Target, a eukaryotic ACB domain-containing protein: MGLQEDFEGAAERISNTPGPNNDEMLELYGLFKQAKVGDNNTAKPGLLDLKGKKKWEAWNNKKGMSTEDAMKAYIELVDSLLAKYAPQAAPA

Starting design, a 66-residue minibinder: DRERERRQRLAELRFQLQIDEMFRGLYERLRELARRGLLSPEARAELERIWREFDDRRAAFEELRQ

Co-folded model of the target and the binder:
């Protein structure tokens, strides 16, 4: 199967999996954005937009990573989180 | 392919809603400060925008799921 299909399947599976903590969720977000969009060239959010700031930082930290490498890293992270949380998953 | 794109968009929205939930408690506490008059007008406006974003994202998810 192709990398794009694997990436899309990983996103679907992790979106249905409760359990990941805040840092794990933000890491997933940053890799996802780097894979889908590429480098973060957006302005830093305002002081009270704490959610936007954390998301921005997570994405900005991946700057320079190729979209292919971001997809691979995303898939690897998803696989590790599914192994950690999926056997213990509660209804979402 | 249309079904694949729909599933991908749903997965993205579901994930974003999960991130929204990470911050909901914080913004609820900020909303309480606003009710007590402890936030500037500018801070209250920003908070209202953020809450509107939460509502809009949930509505988009529900609409696409149906």
């Amino acid at each position: 199967m192709g990398l794009q299909e694997d990436f899309e399947g990983a996103a679907e599976r992790i979106s249905n999996t409760p359990g990941p903590n805040n840092d794990e969720m933000l890491e997933l977000y940053g890799l996802f954005k780097q894979a889908k969009v590429g480098d973060n060239n957006t302005a830093k959010p305002g002081l009270l937009d704490l959610k936007g700031k954390k998301k921005w930082e997570a994405w900005n930290n991946k700057k320079g990573m190729s979209t292919e490498d971001a997809m691979k890293a995303y898939i690897e992270l998803v696989d590790s989180l599914l192994a950690k949380y999926a056997p213990q998953a509660a209804p979402a | 392919d249309r079904e694949r794109e729909r599933r991908q968009r749903l997965a993205e929205l579901r994930f974003q809603l999960q991130i929204d939930e990470m911050f909901r408690g914080l913004y609820e506490r900020l909303r309480e400060l606003a009710r007590r008059g402890l936030l500037s007008p500018e801070a209250r406006a920003e908070l209202e925008r953020i809450w509107r974003e939460f509502d809009d994202r949930r509505a988009a998810f529900e609409e696409l799921r149906q």

The site is mostly helical. Target Met25, Leu26, Leu28, Tyr29 and Phe32 form a hydrophobic center. On one side lie the polar Glu8, Glu12, Ser15 and Asn16, and on the other lie Leu48, Asp49, Leu50 and the basic Lys51, Lys54 and Lys55. The binder's first helix spans the site, while its second approaches the basic end.

All structures and binding outcomes here are computed rather than measured, with designs compared by a model's score for the interface. Each step alters the baseline, the best design so far.

## Step 1: Position 15

With p.Phe15Met, predicted affinity rises. In the first helix, phenylalanine lies against target Met25, Leu28 and Tyr29, whereas methionine touches Tyr29 and Phe32. A flexible chain may fit this hydrophobic center better than a rigid ring. The swap is kept, although binder Gln18 loses its hydrogen bond to the target Ser15 backbone.

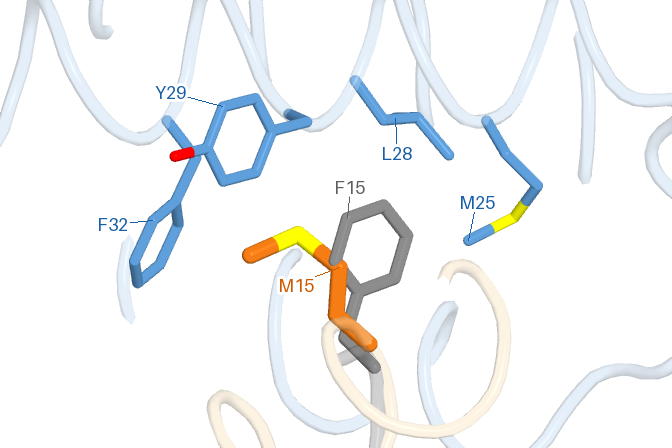
The p.Phe15Met swap, with the old side chain gray, the new one orange, and target Met25, Leu28, Tyr29 and Phe32 blue. Each close-up shows one of several predicted models, with close polar atoms joined by dashes; some don't hold up in repeat predictions, and the text doesn't count them.

## Step 2: Position 46

The second-helix swap p.Glu46Leu is computed to be favorable and joins the baseline. Glutamate touches target Leu48 but brings a negative charge close to Asp49. Leucine rests against both, probably relieving repulsion while preserving nonpolar contact. The hydrogen bond from binder Gln18 also returns.

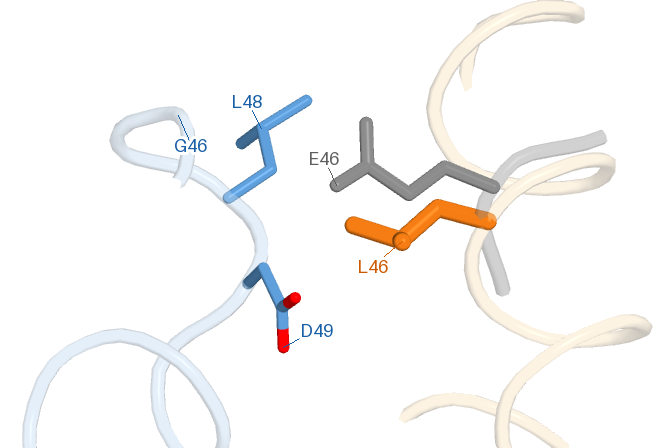
The p.Glu46Leu swap beside target Leu48 and Asp49.

## Step 3: Position 23

With p.Phe23Leu, predicted affinity falls sharply. The first-helix phenylalanine nestles against target Leu50, Lys51 and Lys54, but the leucine variant cannot be placed reliably. A broad ring may be needed to cover the hydrocarbon portions of these side chains. Phe23 stays.

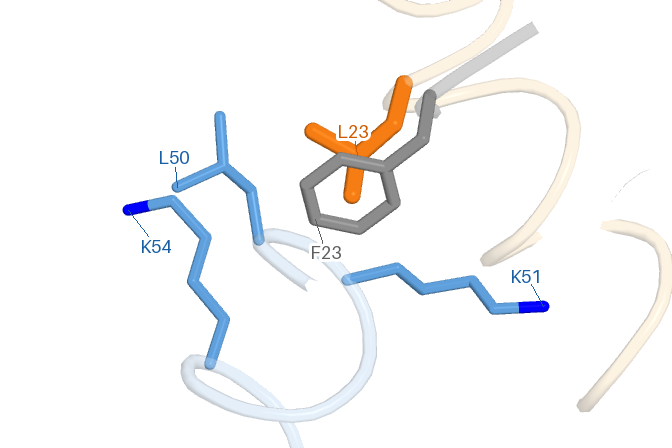
The p.Phe23Leu swap with target Leu50, Lys51 and Lys54.

## Step 4: Position 8

The swap p.Gln8Asn leaves predicted affinity essentially unchanged and is not adopted. Early in the first helix, either amide touches and hydrogen-bonds to target Glu8, which may explain the tolerance. A salt bridge appears between binder Glu12 and target Lys36, without evident net benefit.

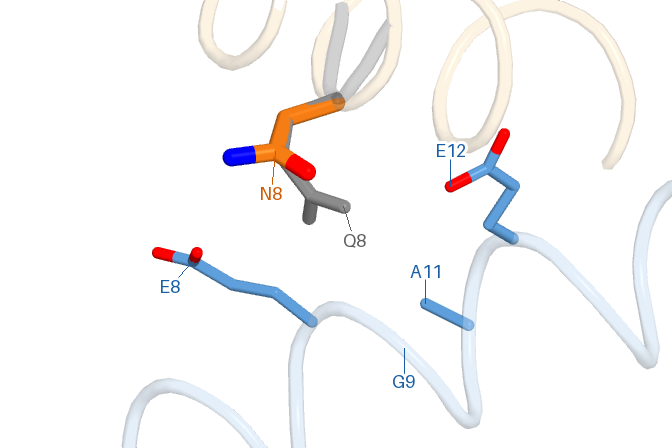
The p.Gln8Asn swap near target Glu8 and Glu12.

## Step 5: Position 19

The p.Ile19Tyr variant is far inferior by the score and is discarded. Isoleucine reaches from the first helix to target Tyr29 and Lys55. With tyrosine, no dependable binding arrangement emerges, perhaps because the long ring does not fit this space.

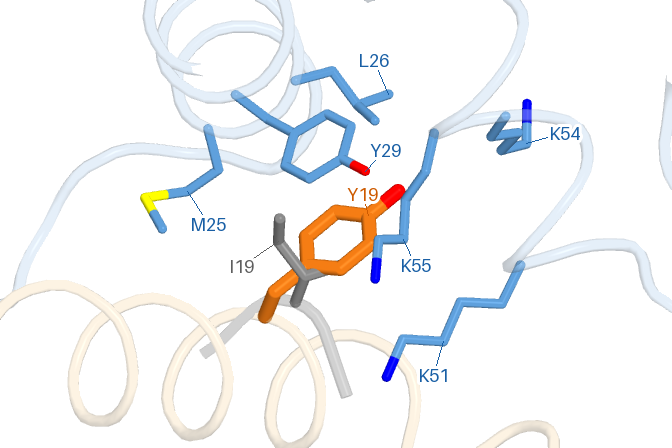
The p.Ile19Tyr swap among target Leu26, Tyr29 and Lys55.

## Step 6: Positions 22 and 42

The pair p.Met22Tyr/p.Glu42Met is computed to be unfavorable, and neither swap is kept. In the first helix, Met22 contacts target Asn22, Met25 and Leu26. Tyrosine trades Leu26 for Asn21 and hydrogen-bonds to the Pro20 backbone, while binder Gln18 loses its hydrogen bond. Position 42, in the second helix, has no lasting target contact before or after. The tyrosine is thus the likelier cause, though it is not tested alone.

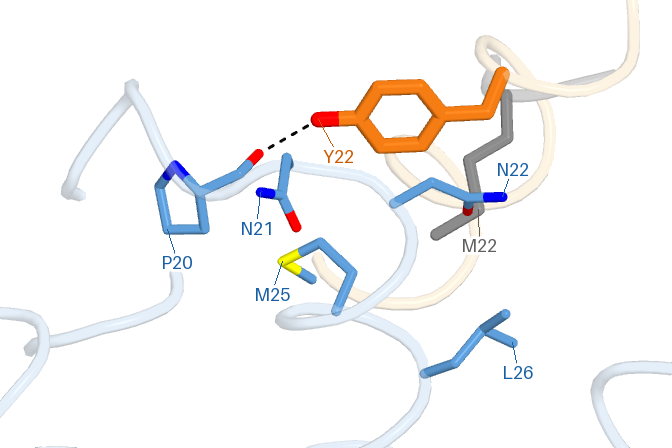
The p.Met22Tyr swap with target Pro20, Asn21, Asn22, Met25 and Leu26.

## Step 7: Position 22

Predicted affinity falls with p.Met22Ala. Alanine still touches target Asn22 but cannot reach Met25 or Leu26, and binder Gln18 and Tyr27 lose hydrogen bonds to the target backbone. Both replacements of Met22 give up Leu26, suggesting that methionine's reach and shape suit this patch. Met22 remains.

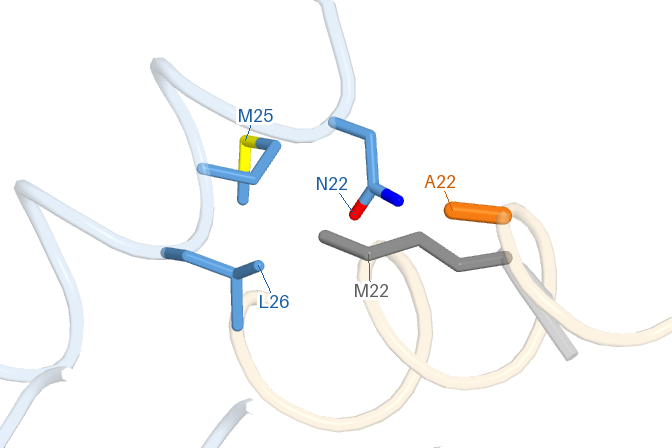
The p.Met22Ala swap facing target Asn22, Met25 and Leu26.

## Step 8: Position 14

The first-helix swap p.Arg14Tyr is inferior by the score and is dropped. Tyrosine preserves contact with target Ser15 but lacks arginine's hydrogen bond to Asn16, and the bond from binder Gln18 disappears too. This polar edge seems to prefer a long, flexible hydrogen-bond donor.

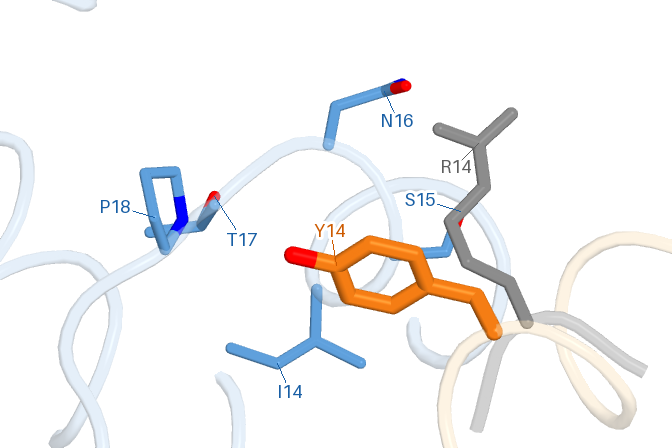
The p.Arg14Tyr swap beside target Ser15 and Asn16.

## Step 9: Positions 14 and 20

With p.Arg14Ala/p.Asp20Pro, predicted affinity falls steeply, and the baseline stands. The variant's placement is uncertain. Alanine cannot reproduce arginine's bond to target Asn16, nor proline the aspartate's salt bridge to Lys51. Proline also lacks a backbone amide hydrogen and may distort the first helix, but these effects cannot be separated.

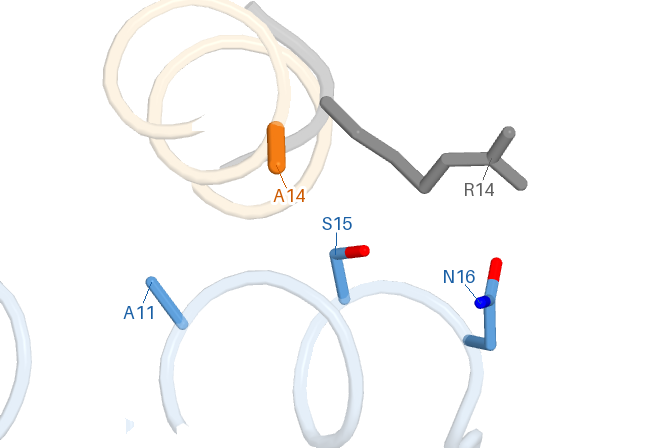
The p.Arg14Ala swap near target Ala11, Ser15 and Asn16.

## Step 10: Positions 1 and 18

The p.Asp1Ser/p.Gln18Arg variant is superior by the score and becomes the baseline. In the first helix, Arg18 keeps glutamine's contact with target Met25 but hydrogen-bonds to the backbone of Pro20 instead of Ser15. Neither terminal residue engages the target consistently. Arginine's longer reach plausibly explains the gain, although the swaps are only tested together.

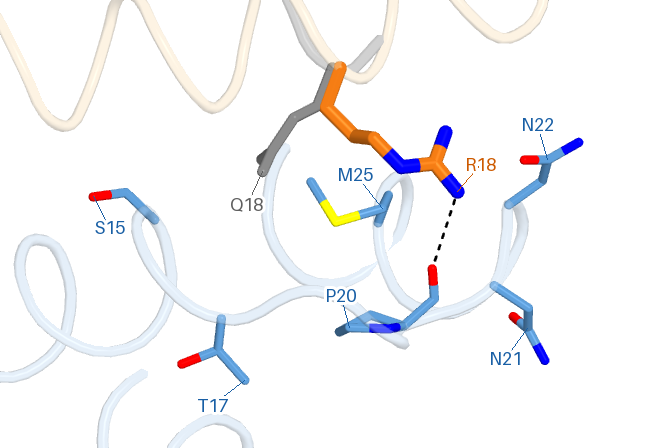
The p.Gln18Arg swap with target Ser15, Pro20 and Met25.

## Step 11: Positions 16 and 27

The first-helix pair p.Gln16Trp/p.Tyr27Trp is computed to be highly unfavorable and is set aside. Trp16 still touches target Tyr29 but loses glutamine's hydrogen bond to Lys55. Trp27, like tyrosine, lies against target Lys51, whose salt bridge to binder Glu53 disappears. Bulk and lost polar contacts may both matter, and either swap could be responsible.

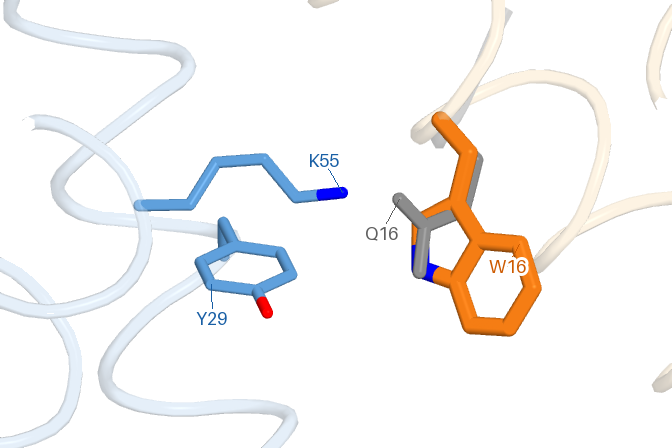
The p.Gln16Trp swap beside target Tyr29 and Lys55.

## Step 12: Position 15

With p.Met15Tyr, predicted affinity falls greatly, so methionine stays. Tyrosine retains target Tyr29 and Phe32, adds Met25 and Leu28, and hydrogen-bonds to the target backbone. Other contacts form elsewhere, but binder Gln16 and Glu53 lose their links to target lysines. The contacts alone do not explain so large a fall. As step 1 suggests, a ring may fit poorly here, and burying a hydroxyl could add to the cost.

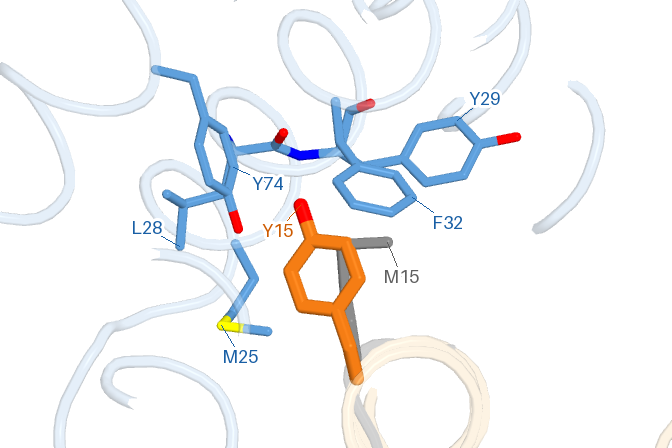
The p.Met15Tyr swap among target Met25, Leu28, Tyr29 and Phe32.

## Step 13: Position 20

The first-helix swap p.Asp20Asn is about level with the baseline by the score and is not retained. A hydrogen bond replaces the salt bridge to target Lys51, so a neutral polar partner appears sufficient.

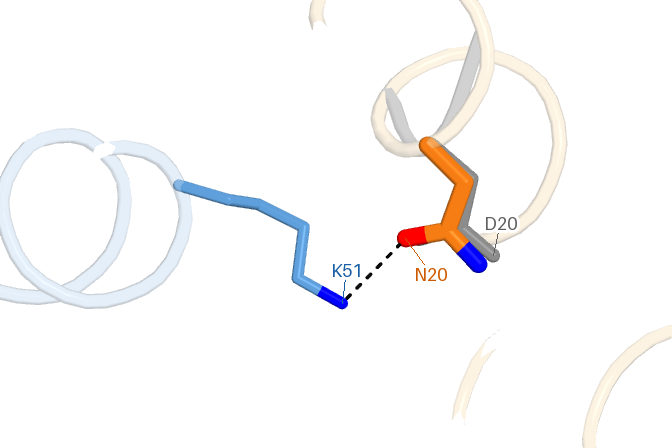
The p.Asp20Asn swap next to target Lys51.

## Step 14: Positions 8 and 22

The combination p.Gln8Arg/p.Met22Ala is inferior by the score and is discarded. Arg8 still touches target Glu8 but loses the backbone hydrogen bond and approaches the like-charged Lys36. Ala22 again forfeits target Met25 and Leu26. Since the alanine swap is unfavorable alone, arginine need not be at fault.

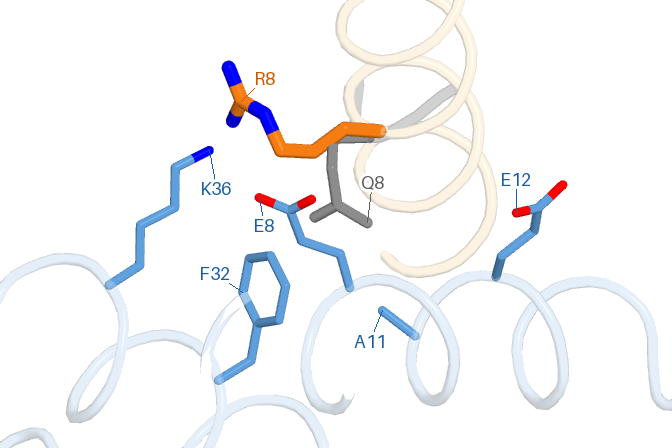
The p.Gln8Arg swap near target Glu8 and Lys36.

## Step 15: Positions 12 and 53

Predicted affinity falls sharply with p.Glu12Asp/p.Glu53Lys, and both glutamates stay. In the first helix, the shorter Asp12 only grazes target Phe32, against which glutamate rests. In the second, Lys53 abolishes the salt bridge to target Lys51. Reduced packing and charge reversal near a basic surface could each contribute.

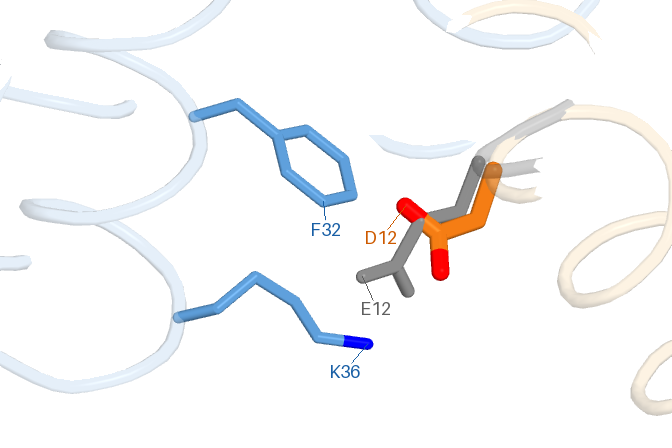
The p.Glu12Asp swap with target Phe32 and Lys36.

## Step 16: Positions 47 and 54

The second-helix pair p.Leu47Ile/p.Phe54Met is computed to be favorable and is carried forward. Met54 settles against target Lys51, whereas Phe54 makes no persistent target contact in the baseline, nor does either residue at position 47. Binder Ile50 gains contact with target Asp49, while binder Glu53 loses its salt bridge. The helix may sit more snugly, but neither swap can be credited alone.

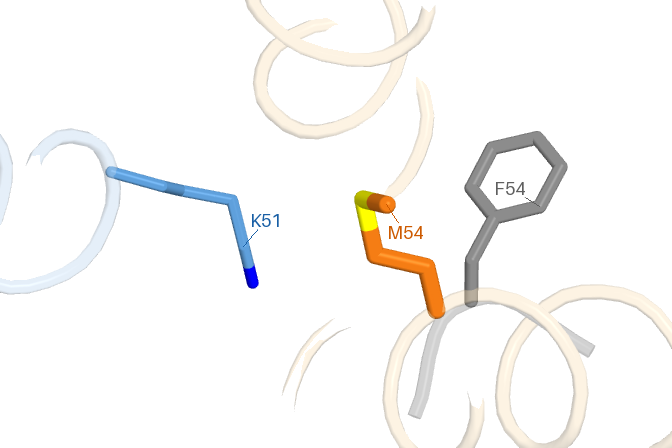
The p.Phe54Met swap beside target Lys51.

## Step 17: Position 19

The p.Ile19Lys variant is far inferior by the score, so isoleucine remains. Its contacts with target Tyr29 and Lys55 give way to a complex too uncertain to interpret. Lysine would probably bury a positive charge near the target's own lysines. Together with step 5, this suggests a need for a compact hydrophobic residue.

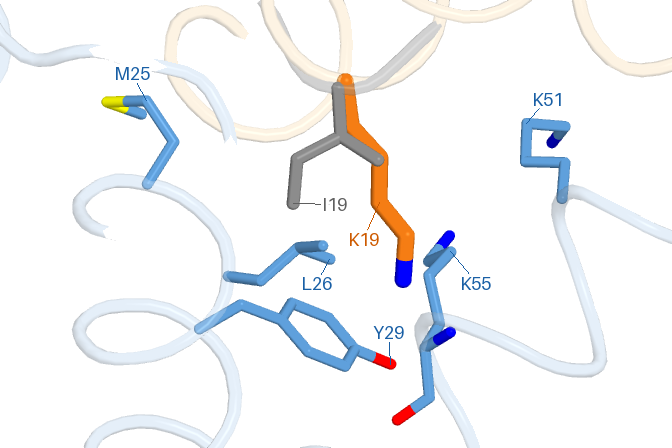
The p.Ile19Lys variant laid onto the baseline's pose, with target Tyr29, Lys51 and Lys55.

## The resulting design

The best design overall: SRERERRQRLAELRMQLRIDEMFRGLYERLRELARRGLLSPEARALIERIWREMDDRRAAFEELRQ

It carries p.Asp1Ser/p.Phe15Met/p.Gln18Arg/p.Glu46Leu/p.Leu47Ile/p.Phe54Met. It is far superior to the start by the score, and its interface is predicted with confidence.

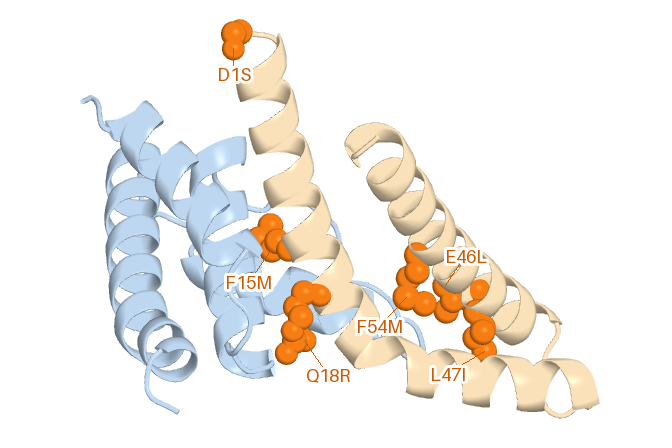
The final complex, with the target pale blue, the binder pale orange and side chains that differ from the start as orange spheres.

The predictions favor a closely fitted hydrophobic face on the binder's first helix: flexible methionines at 15 and 22, compact isoleucine at 19 and phenylalanine at 23. Polar partners border it, with arginine at 14, aspartate or asparagine at 20, and either amide at 8. On the second helix, position 46 is better nonpolar than acidic beside target Asp49. Binder Glu12, Gln16, Arg18, Tyr27 and Met54 also belong to the favored interface, though their support comes only from paired swaps.

The predictions argue against rings at 15, tyrosine or lysine at 19, and smaller side chains at 22 or 23. Less certainly, they disfavor proline within the first helix, tryptophans at 16 and 27, and added positive charge near the target's lysines.